# Nanobody designs against Streptomyces RimI

Target, ribosomal protein S18 acetylase RimI: MPLSFETDPAITRELSDGLSSLWADVTNADGAVGFLPPVTPEDIRPDLLNHLAAVDSGRTRMLIGRDETGAVAASAFLALNAHRLKRHWCSVYTVMVHPGAQGKGHGRDLMSAVEKAARDIDGITALRLSCRGGLGLERFYVSCGYHEVGRLPQAIMVSEDDFRDDVTFWLSLT

Starting nanobody, numbered sequentially along the chain: DVQLVESGGGLVQPGGSLRLSCAASESILSNALLAWYRQGPGEQRELVAVIYVGGDQEYADSVKGRFTISRDNAKNMVYLLMSNLRPEDTAVYYCNRLYYSPWGQGTQVTVSS

In silico complex, binder last:
Amino acid sequence: MPLSFETDPAITRELSDGLSSLWADVTNADGAVGFLPPVTPEDIRPDLLNHLAAVDSGRTRMLIGRDETGAVAASAFLALNAHRLKRHWCSVYTVMVHPGAQGKGHGRDLMSAVEKAARDIDGITALRLSCRGGLGLERFYVSCGYHEVGRLPQAIMVSEDDFRDDVTFWLSLT
Amino acid sequence: DVQLVESGGGLVQPGGSLRLSCAASESILSNALLAWYRQGPGEQRELVAVIYVGGDQEYADSVKGRFTISRDNAKNMVYLLMSNLRPEDTAVYYCNRLYYSPWGQGTQVTVSS
Repeated sequence: MPLSFETDPAITRELSDGLSSLWADVTNADGAVGFLPPVTPEDIRPDLLNHLAAVDSGRTRMLIGRDETGAVAASAFLALNAHRLKRHWCSVYTVMVHPGAQGKGHGRDLMSAVEKAARDIDGITALRLSCRGGLGLERFYVSCGYHEVGRLPQAIMVSEDDFRDDVTFWLSLT
Repeated sequence: DVQLVESGGGLVQPGGSLRLSCAASESILSNALLAWYRQGPGEQRELVAVIYVGGDQEYADSVKGRFTISRDNAKNMVYLLMSNLRPEDTAVYYCNRLYYSPWGQGTQVTVSS
């Protein structure tokens, strides 16, 4: 069953709780979304509230995917630039698909919905994102049409002896 | 652009109650995430309560069961009903959109015997 996507749904407590749970579950399944396992939804809550505040203020757009039961199963955030010379592109961050969503192409469906959402934002002609290198994410984003434009070597410490590159990607919408 | 002005603070004995009020300059409350914060002497400002679109609330553990956030969209008001107050609740209380907007002057709550 495909996910149902909505841009900027009302920020209810149910959505907030669903996103906290999604983020914790992705992290605990070794997803590269800003935390190291193990985490609880409570550990996530402060960062999630910062995301939601940015959406509430209009500085960020939020894309939510729900499964057939209505549970939050996917998310992505599109941060707009305040700088007057950079308003033509935005950053995509906190890209998540629930490990239990039985993801037969759900990641690609999410990124297609991100692209569609970006095209609906006046003046946006490109997308930027970053990912942790070495997990196959580079190939995934290339398959979505993104191109690597930069790499910070060993910029992400996953553990005492495990450092990963911070890899930046670009997609032109024109 | 929207200004939020706090009032209703004062001196109260432990175990007492106060209702704080927050007046908005514009009619945006129904669609916004609204929150109360507090800052005690020498402390960082901390989130106390959030009210979501649709009216559901969330509270810091330190105030759960004692504080209630609410809003009256017809009056452009946000409230914090504080009950069973403790000396550690002494702080300047601020109303704002969640993690946004310049801070107002706040309203002082002092809980002392």

All structures and binding effects described here were computed, and none was measured experimentally.

## Target I11 and the L49–D56 helix

Design 1 combined L33→Y in the binder's CDR1 with Y99→G in CDR3. L33 had rested against target I11, L52 and D56 and hydrogen-bonded to D56 through its backbone, while Y99 had covered target L49, N50 and A53. The pair was predicted to impair binding severely. No reliable pose emerged, perhaps because tyrosine crowded one site while glycine emptied the other.

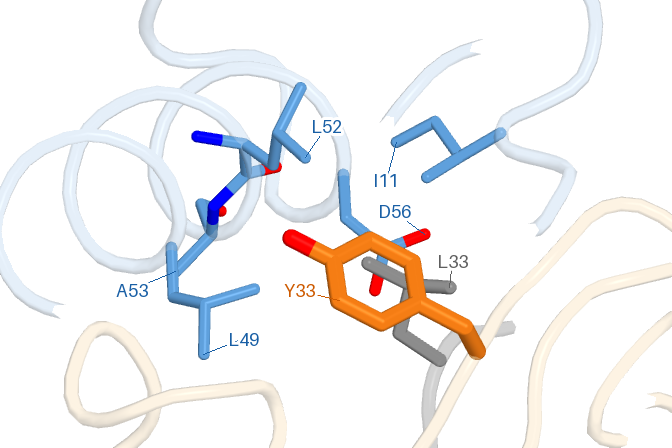
L33→Y near target I11, L52 and D56, with the old side chain gray, the new one orange and target residues blue. Dashes in these pictures mark polar contacts in a single prediction; some don't hold up in repeat predictions, and the text doesn't count them.

Design 2 made A32→R in CDR1 and G54→D in CDR2. A32 had only grazed target D56, and G54 had no consistent contact. This was predicted to improve binding and became the best design so far. R32 hydrogen-bonded to the backbone of target D56, D54 met target T12, and binder V53 reached target A10. Either longer side chain may have helped by extending the interface.

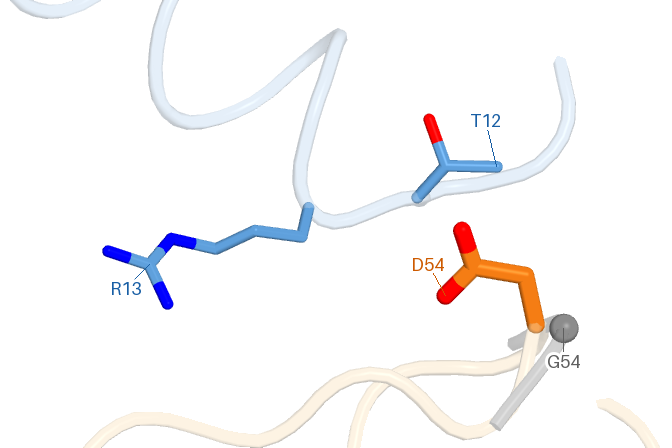
G54→D beside target T12 and R13.

Design 3 introduced L33→Q, Y52→M and Y99→N. Alongside the L33 and Y99 contacts, this involved CDR2's Y52, which lay across target I11, T12 and R13 and hydrogen-bonded to S16. Binding was predicted to be greatly impaired. The binder had no dependable placement, plausibly because two aromatic rings were gone and a leucine had become polar.

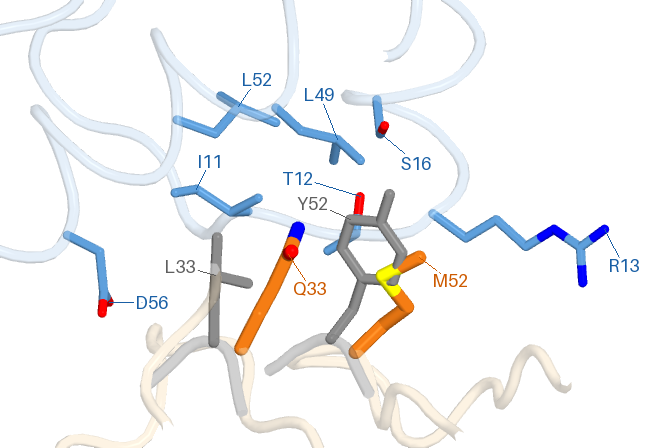
Y52→M and L33→Q among target I11, R13, S16, L52 and D56.

## Binder position 54 and target T12

Design 4 changed only D54→Q, at the residue touching target T12. The mutation was predicted to impair binding. Glutamine still reached T12, but binder V53 lost target A10. Aspartate's charge may suit the neighborhood of target R13, although it had formed no salt bridge there.

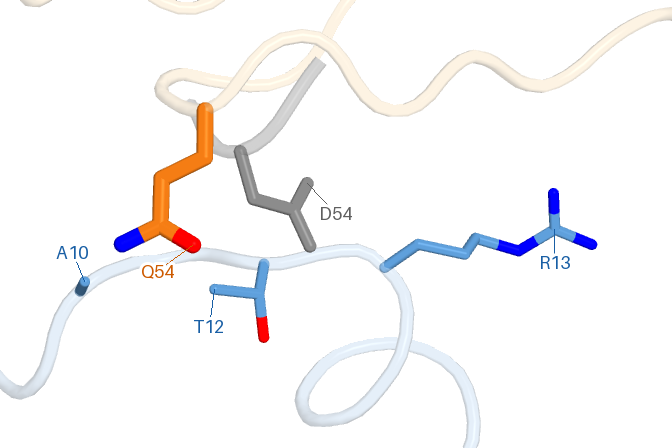
D54→Q near target A10, T12 and R13.

Design 5 tried D54→S at the same T12 contact. It too was predicted to impair binding. Serine merely brushed target T12 and R13, binder V53 lost its packing on target A10 and I11, and CDR3's R97 lost a hydrogen bond to the target D56 backbone. With both a longer and a shorter neutral residue faring worse, aspartate's size and charge probably helped seat the loop.

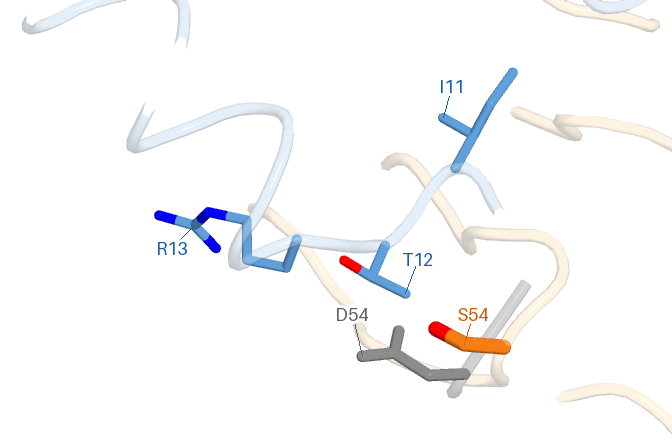
D54→S near target I11, T12 and R13.

## Around target R13, R45 and L49

Design 6 combined D56→Y in the binder's CDR2 with L98→M and Y99→W in CDR3. Binder D56 had leaned on target R13, L98 on target L49 and A53, and Y99 on L49, N50 and A53. The prediction was for sharply impaired binding. Y56 still met R13, but M98 kept only A53 and W99 scarcely reached N50. Binder D54 gained a hydrogen bond to the R13 backbone, while Q57 lost its bond to R13, Y52 its packing on R13, and V53 its contact with A10. The larger residues may have shifted the binder off the helix.

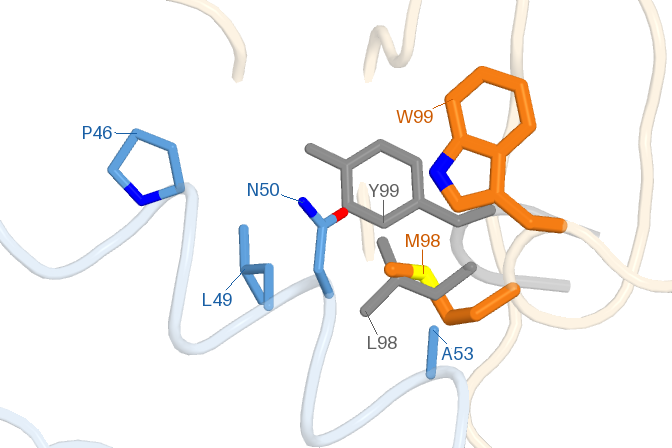
Y99→W and L98→M facing target P46, L49, N50 and A53.

Design 7 paired R32→S with E58→S. R32 had bonded to the target D56 backbone, and CDR2's E58 had touched target R13 and formed a salt bridge with R45. Together they were predicted to impair binding heavily. S32 only skimmed D56, and S58 made no lasting contact. Serine was probably too short at these sites, and it offered no charge to the arginines.

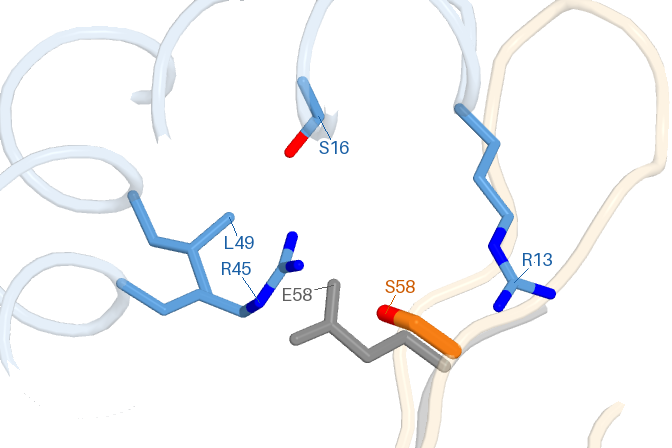
E58→S near target R13, S16, R45 and L49.

Design 8 carried Y52→R, D54→N and L98→I. The old residues had contacted target I11–R13 and S16, target T12, and target L49 and A53, respectively. A large impairment of binding was predicted. No convincing pose was found. Repulsion between the new arginine and target R13 is one possible cause, but the mutations were not separated.

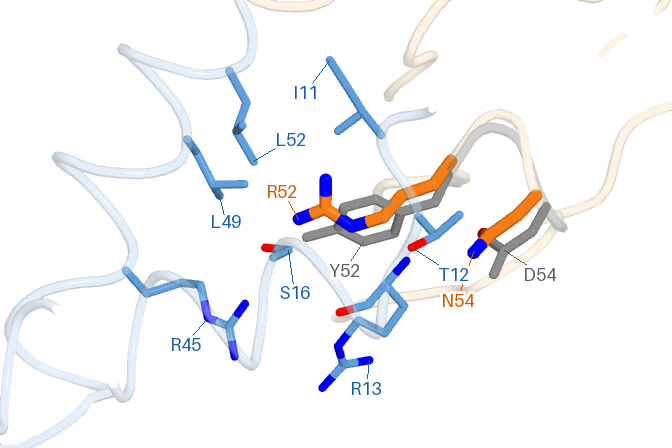
Y52→R and D54→N, laid onto the earlier design's pose, near target I11, T12, R13 and S16.

Design 9 made Q57→S in the binder's CDR2, where the backbone hydrogen-bonded to target R13. Serine was predicted to improve binding, making this the best design so far. The same backbone bond remained, so the contacts did not explain the gain.

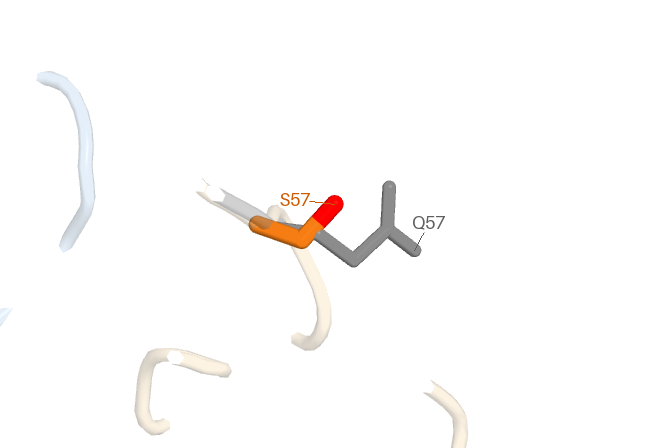
Q57→S, with no target residue close enough to be drawn.

Design 10 joined R32→K with Y52→S. By now R32 only grazed target D56, whereas Y52 still spanned target I11–R13 and bonded to S16. Binding was predicted to be badly impaired. As in the other designs replacing Y52, no trustworthy pose resulted, suggesting that its ring was an anchor, though it was never mutated alone.

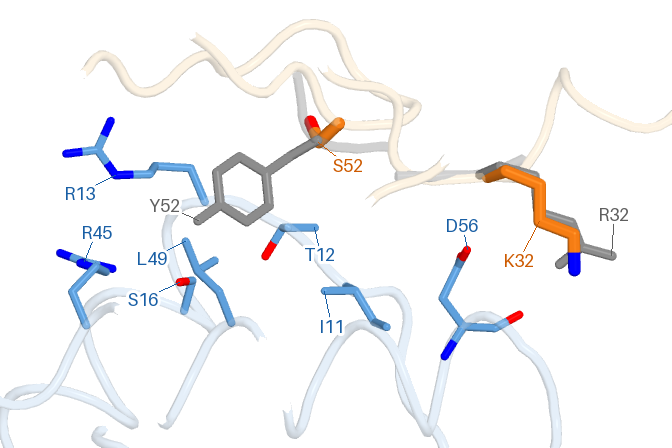
Y52→S and R32→K, laid onto the earlier design's pose, near target I11, R13, S16 and D56.

Design 11 altered the binder's CDR2 with G55→D, D56→N and E58→D. G55 had no regular contact, binder D56 rested on target R13, and E58 formed a salt bridge with target R45. The set was predicted to improve binding and became the best design so far. D55 stayed clear of the target and N56 retained R13. D58 formed salt bridges with both R13 and R45, which may have outweighed its closeness to the like-charged target D17, although its share of the gain was not isolated.

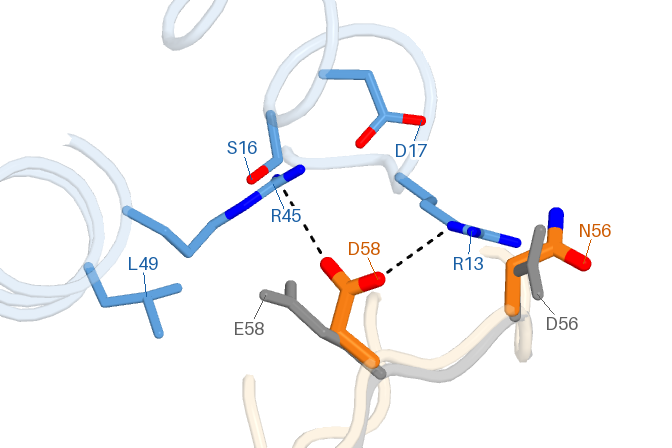
E58→D and D56→N near target R13, D17 and R45.

## The target's A10–T12 loop and D56

Design 12 made L29→F and L34→G in CDR1 and V53→T in CDR2. Neither leucine consistently touched the target, but V53 lay against target A10, I11 and T12, with a backbone-to-backbone hydrogen bond to I11. These mutations were predicted to impair binding greatly. F29 and G34 remained away from the target, and binder L33 lost target L52. T53 kept the backbone bond and added another bond to I11, yet packed only on I11. Position 34 usually faces a nanobody's core, so glycine may also have loosened CDR1.

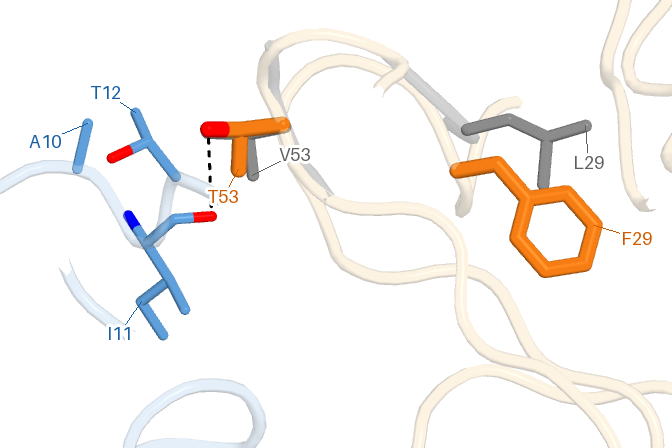
V53→T and L29→F, with target A10, I11 and T12.

Design 13 combined R32→P, at the light contact with target D56, and the reversion S57→Q, at the backbone bond to target R13. Strongly impaired binding was predicted. Q57 kept its bond and P32 packed on target D56, but binder L33 lost its hydrogen bond to D56, and binder R97 lost both its hydrogen bond and its salt bridge there. Proline probably distorted the neighboring backbone, and design 9 had already favored serine at 57.

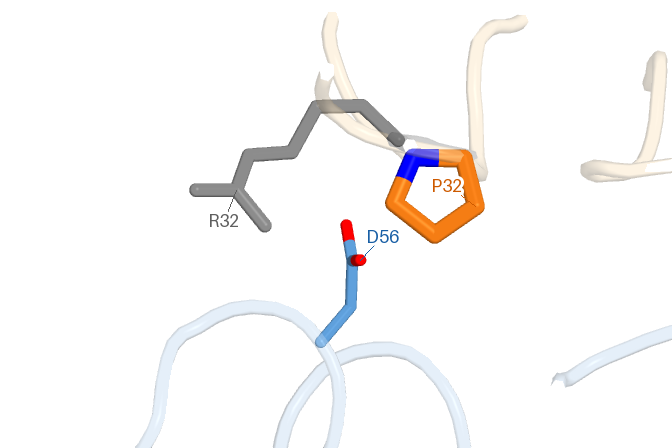
R32→P beside target D56.

Design 14 brought together L34→G, V53→T and CDR3's S101→E. Of the old residues, only V53 had a steady hold on the target, at A10–T12. Again binding was predicted to be severely impaired. T53 engaged only I11, as before, and G34 and E101 made no stable contacts. Binder R32 gained a salt bridge with target D56, but Y99 slipped off target L49 and A53. The new charge pair apparently could not offset the lost packing.

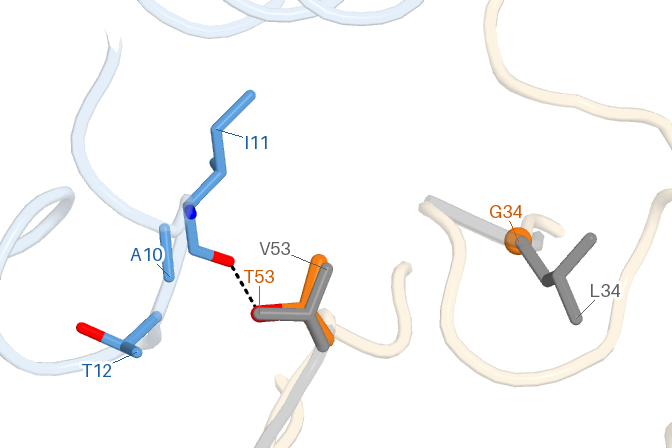
V53→T and L34→G, with target A10, I11 and T12.

Design 15 made N31→G, V53→T and N56→D. CDR1's N31 had brushed target D56, V53 had covered target A10–T12, and N56 had rested on target R13. The combination was predicted to impair binding. G31 lost contact and T53 again engaged only I11. Binder D56 gained a salt bridge with R13 and Y100 met target R59, but R97 lost its bonds to target D56 and Y99 lost L49. The milder decline than in designs 12 and 14 may reflect keeping L34.

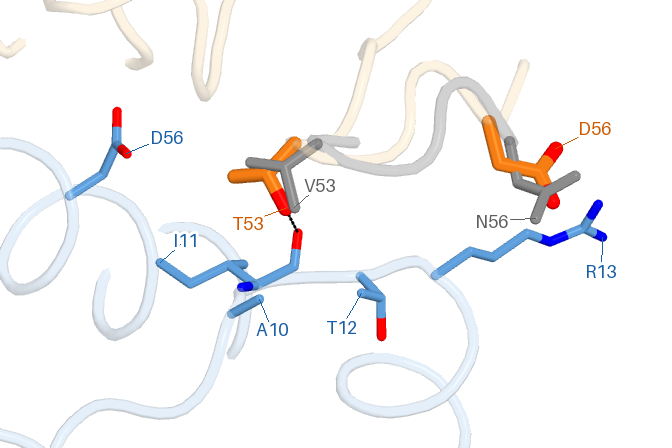
V53→T and N56→D, with target A10, I11, T12, R13 and D56.

## The whole interface

Design 11 was the best overall, carrying A32→R, G54→D, G55→D, D56→N, Q57→S and E58→D. Its interface was modelled with confidence, and it was predicted to bind far better than the starting nanobody.

Final sequence: DVQLVESGGGLVQPGGSLRLSCAASESILSNRLLAWYRQGPGEQRELVAVIYVDDNSDYADSVKGRFTISRDNAKNMVYLLMSNLRPEDTAVYYCNRLYYSPWGQGTQVTVSS

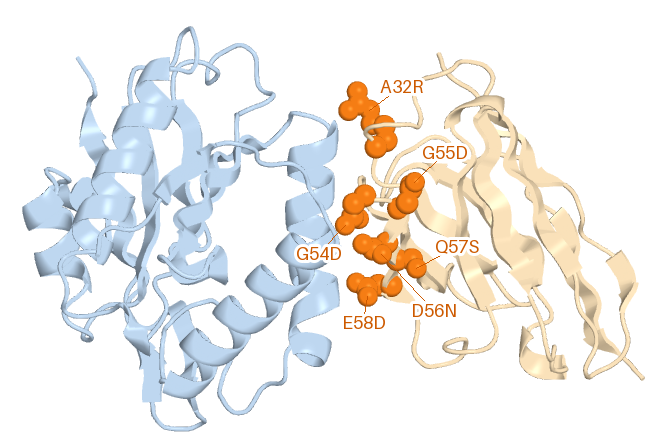
The final complex, with the target pale blue, the binder pale orange and side chains that differ from the start as orange spheres.

## What this target wants

At the target's A10–S16 stretch, the predictions favored binder Y52 for its ring and hydroxyl, nonpolar V53 with its backbone bond to I11, and aspartate at 54. Nearby, they favored serine over glutamine at 57 and a carboxylate at 58, with aspartate reaching both target R13 and R45. In the framework, binder K64 paired with target E42, which also lay near the like-charged binder D61; neither position was varied.

Along the target's L49–D56 helix, the predictions favored keeping binder L33, L98 and Y99 for hydrophobic packing and R97 for its bonds to target D56. Arginine at 32 was in every improved design, although its own contact faded.

They disfavored neutral replacements for D54 and designs that replaced L33, Y52, L98 or Y99, or contained P32, G34 or T53, though all but the D54 evidence came from combined mutations. An added hydrogen bond or salt bridge did not ensure better predicted binding when existing packing was lost.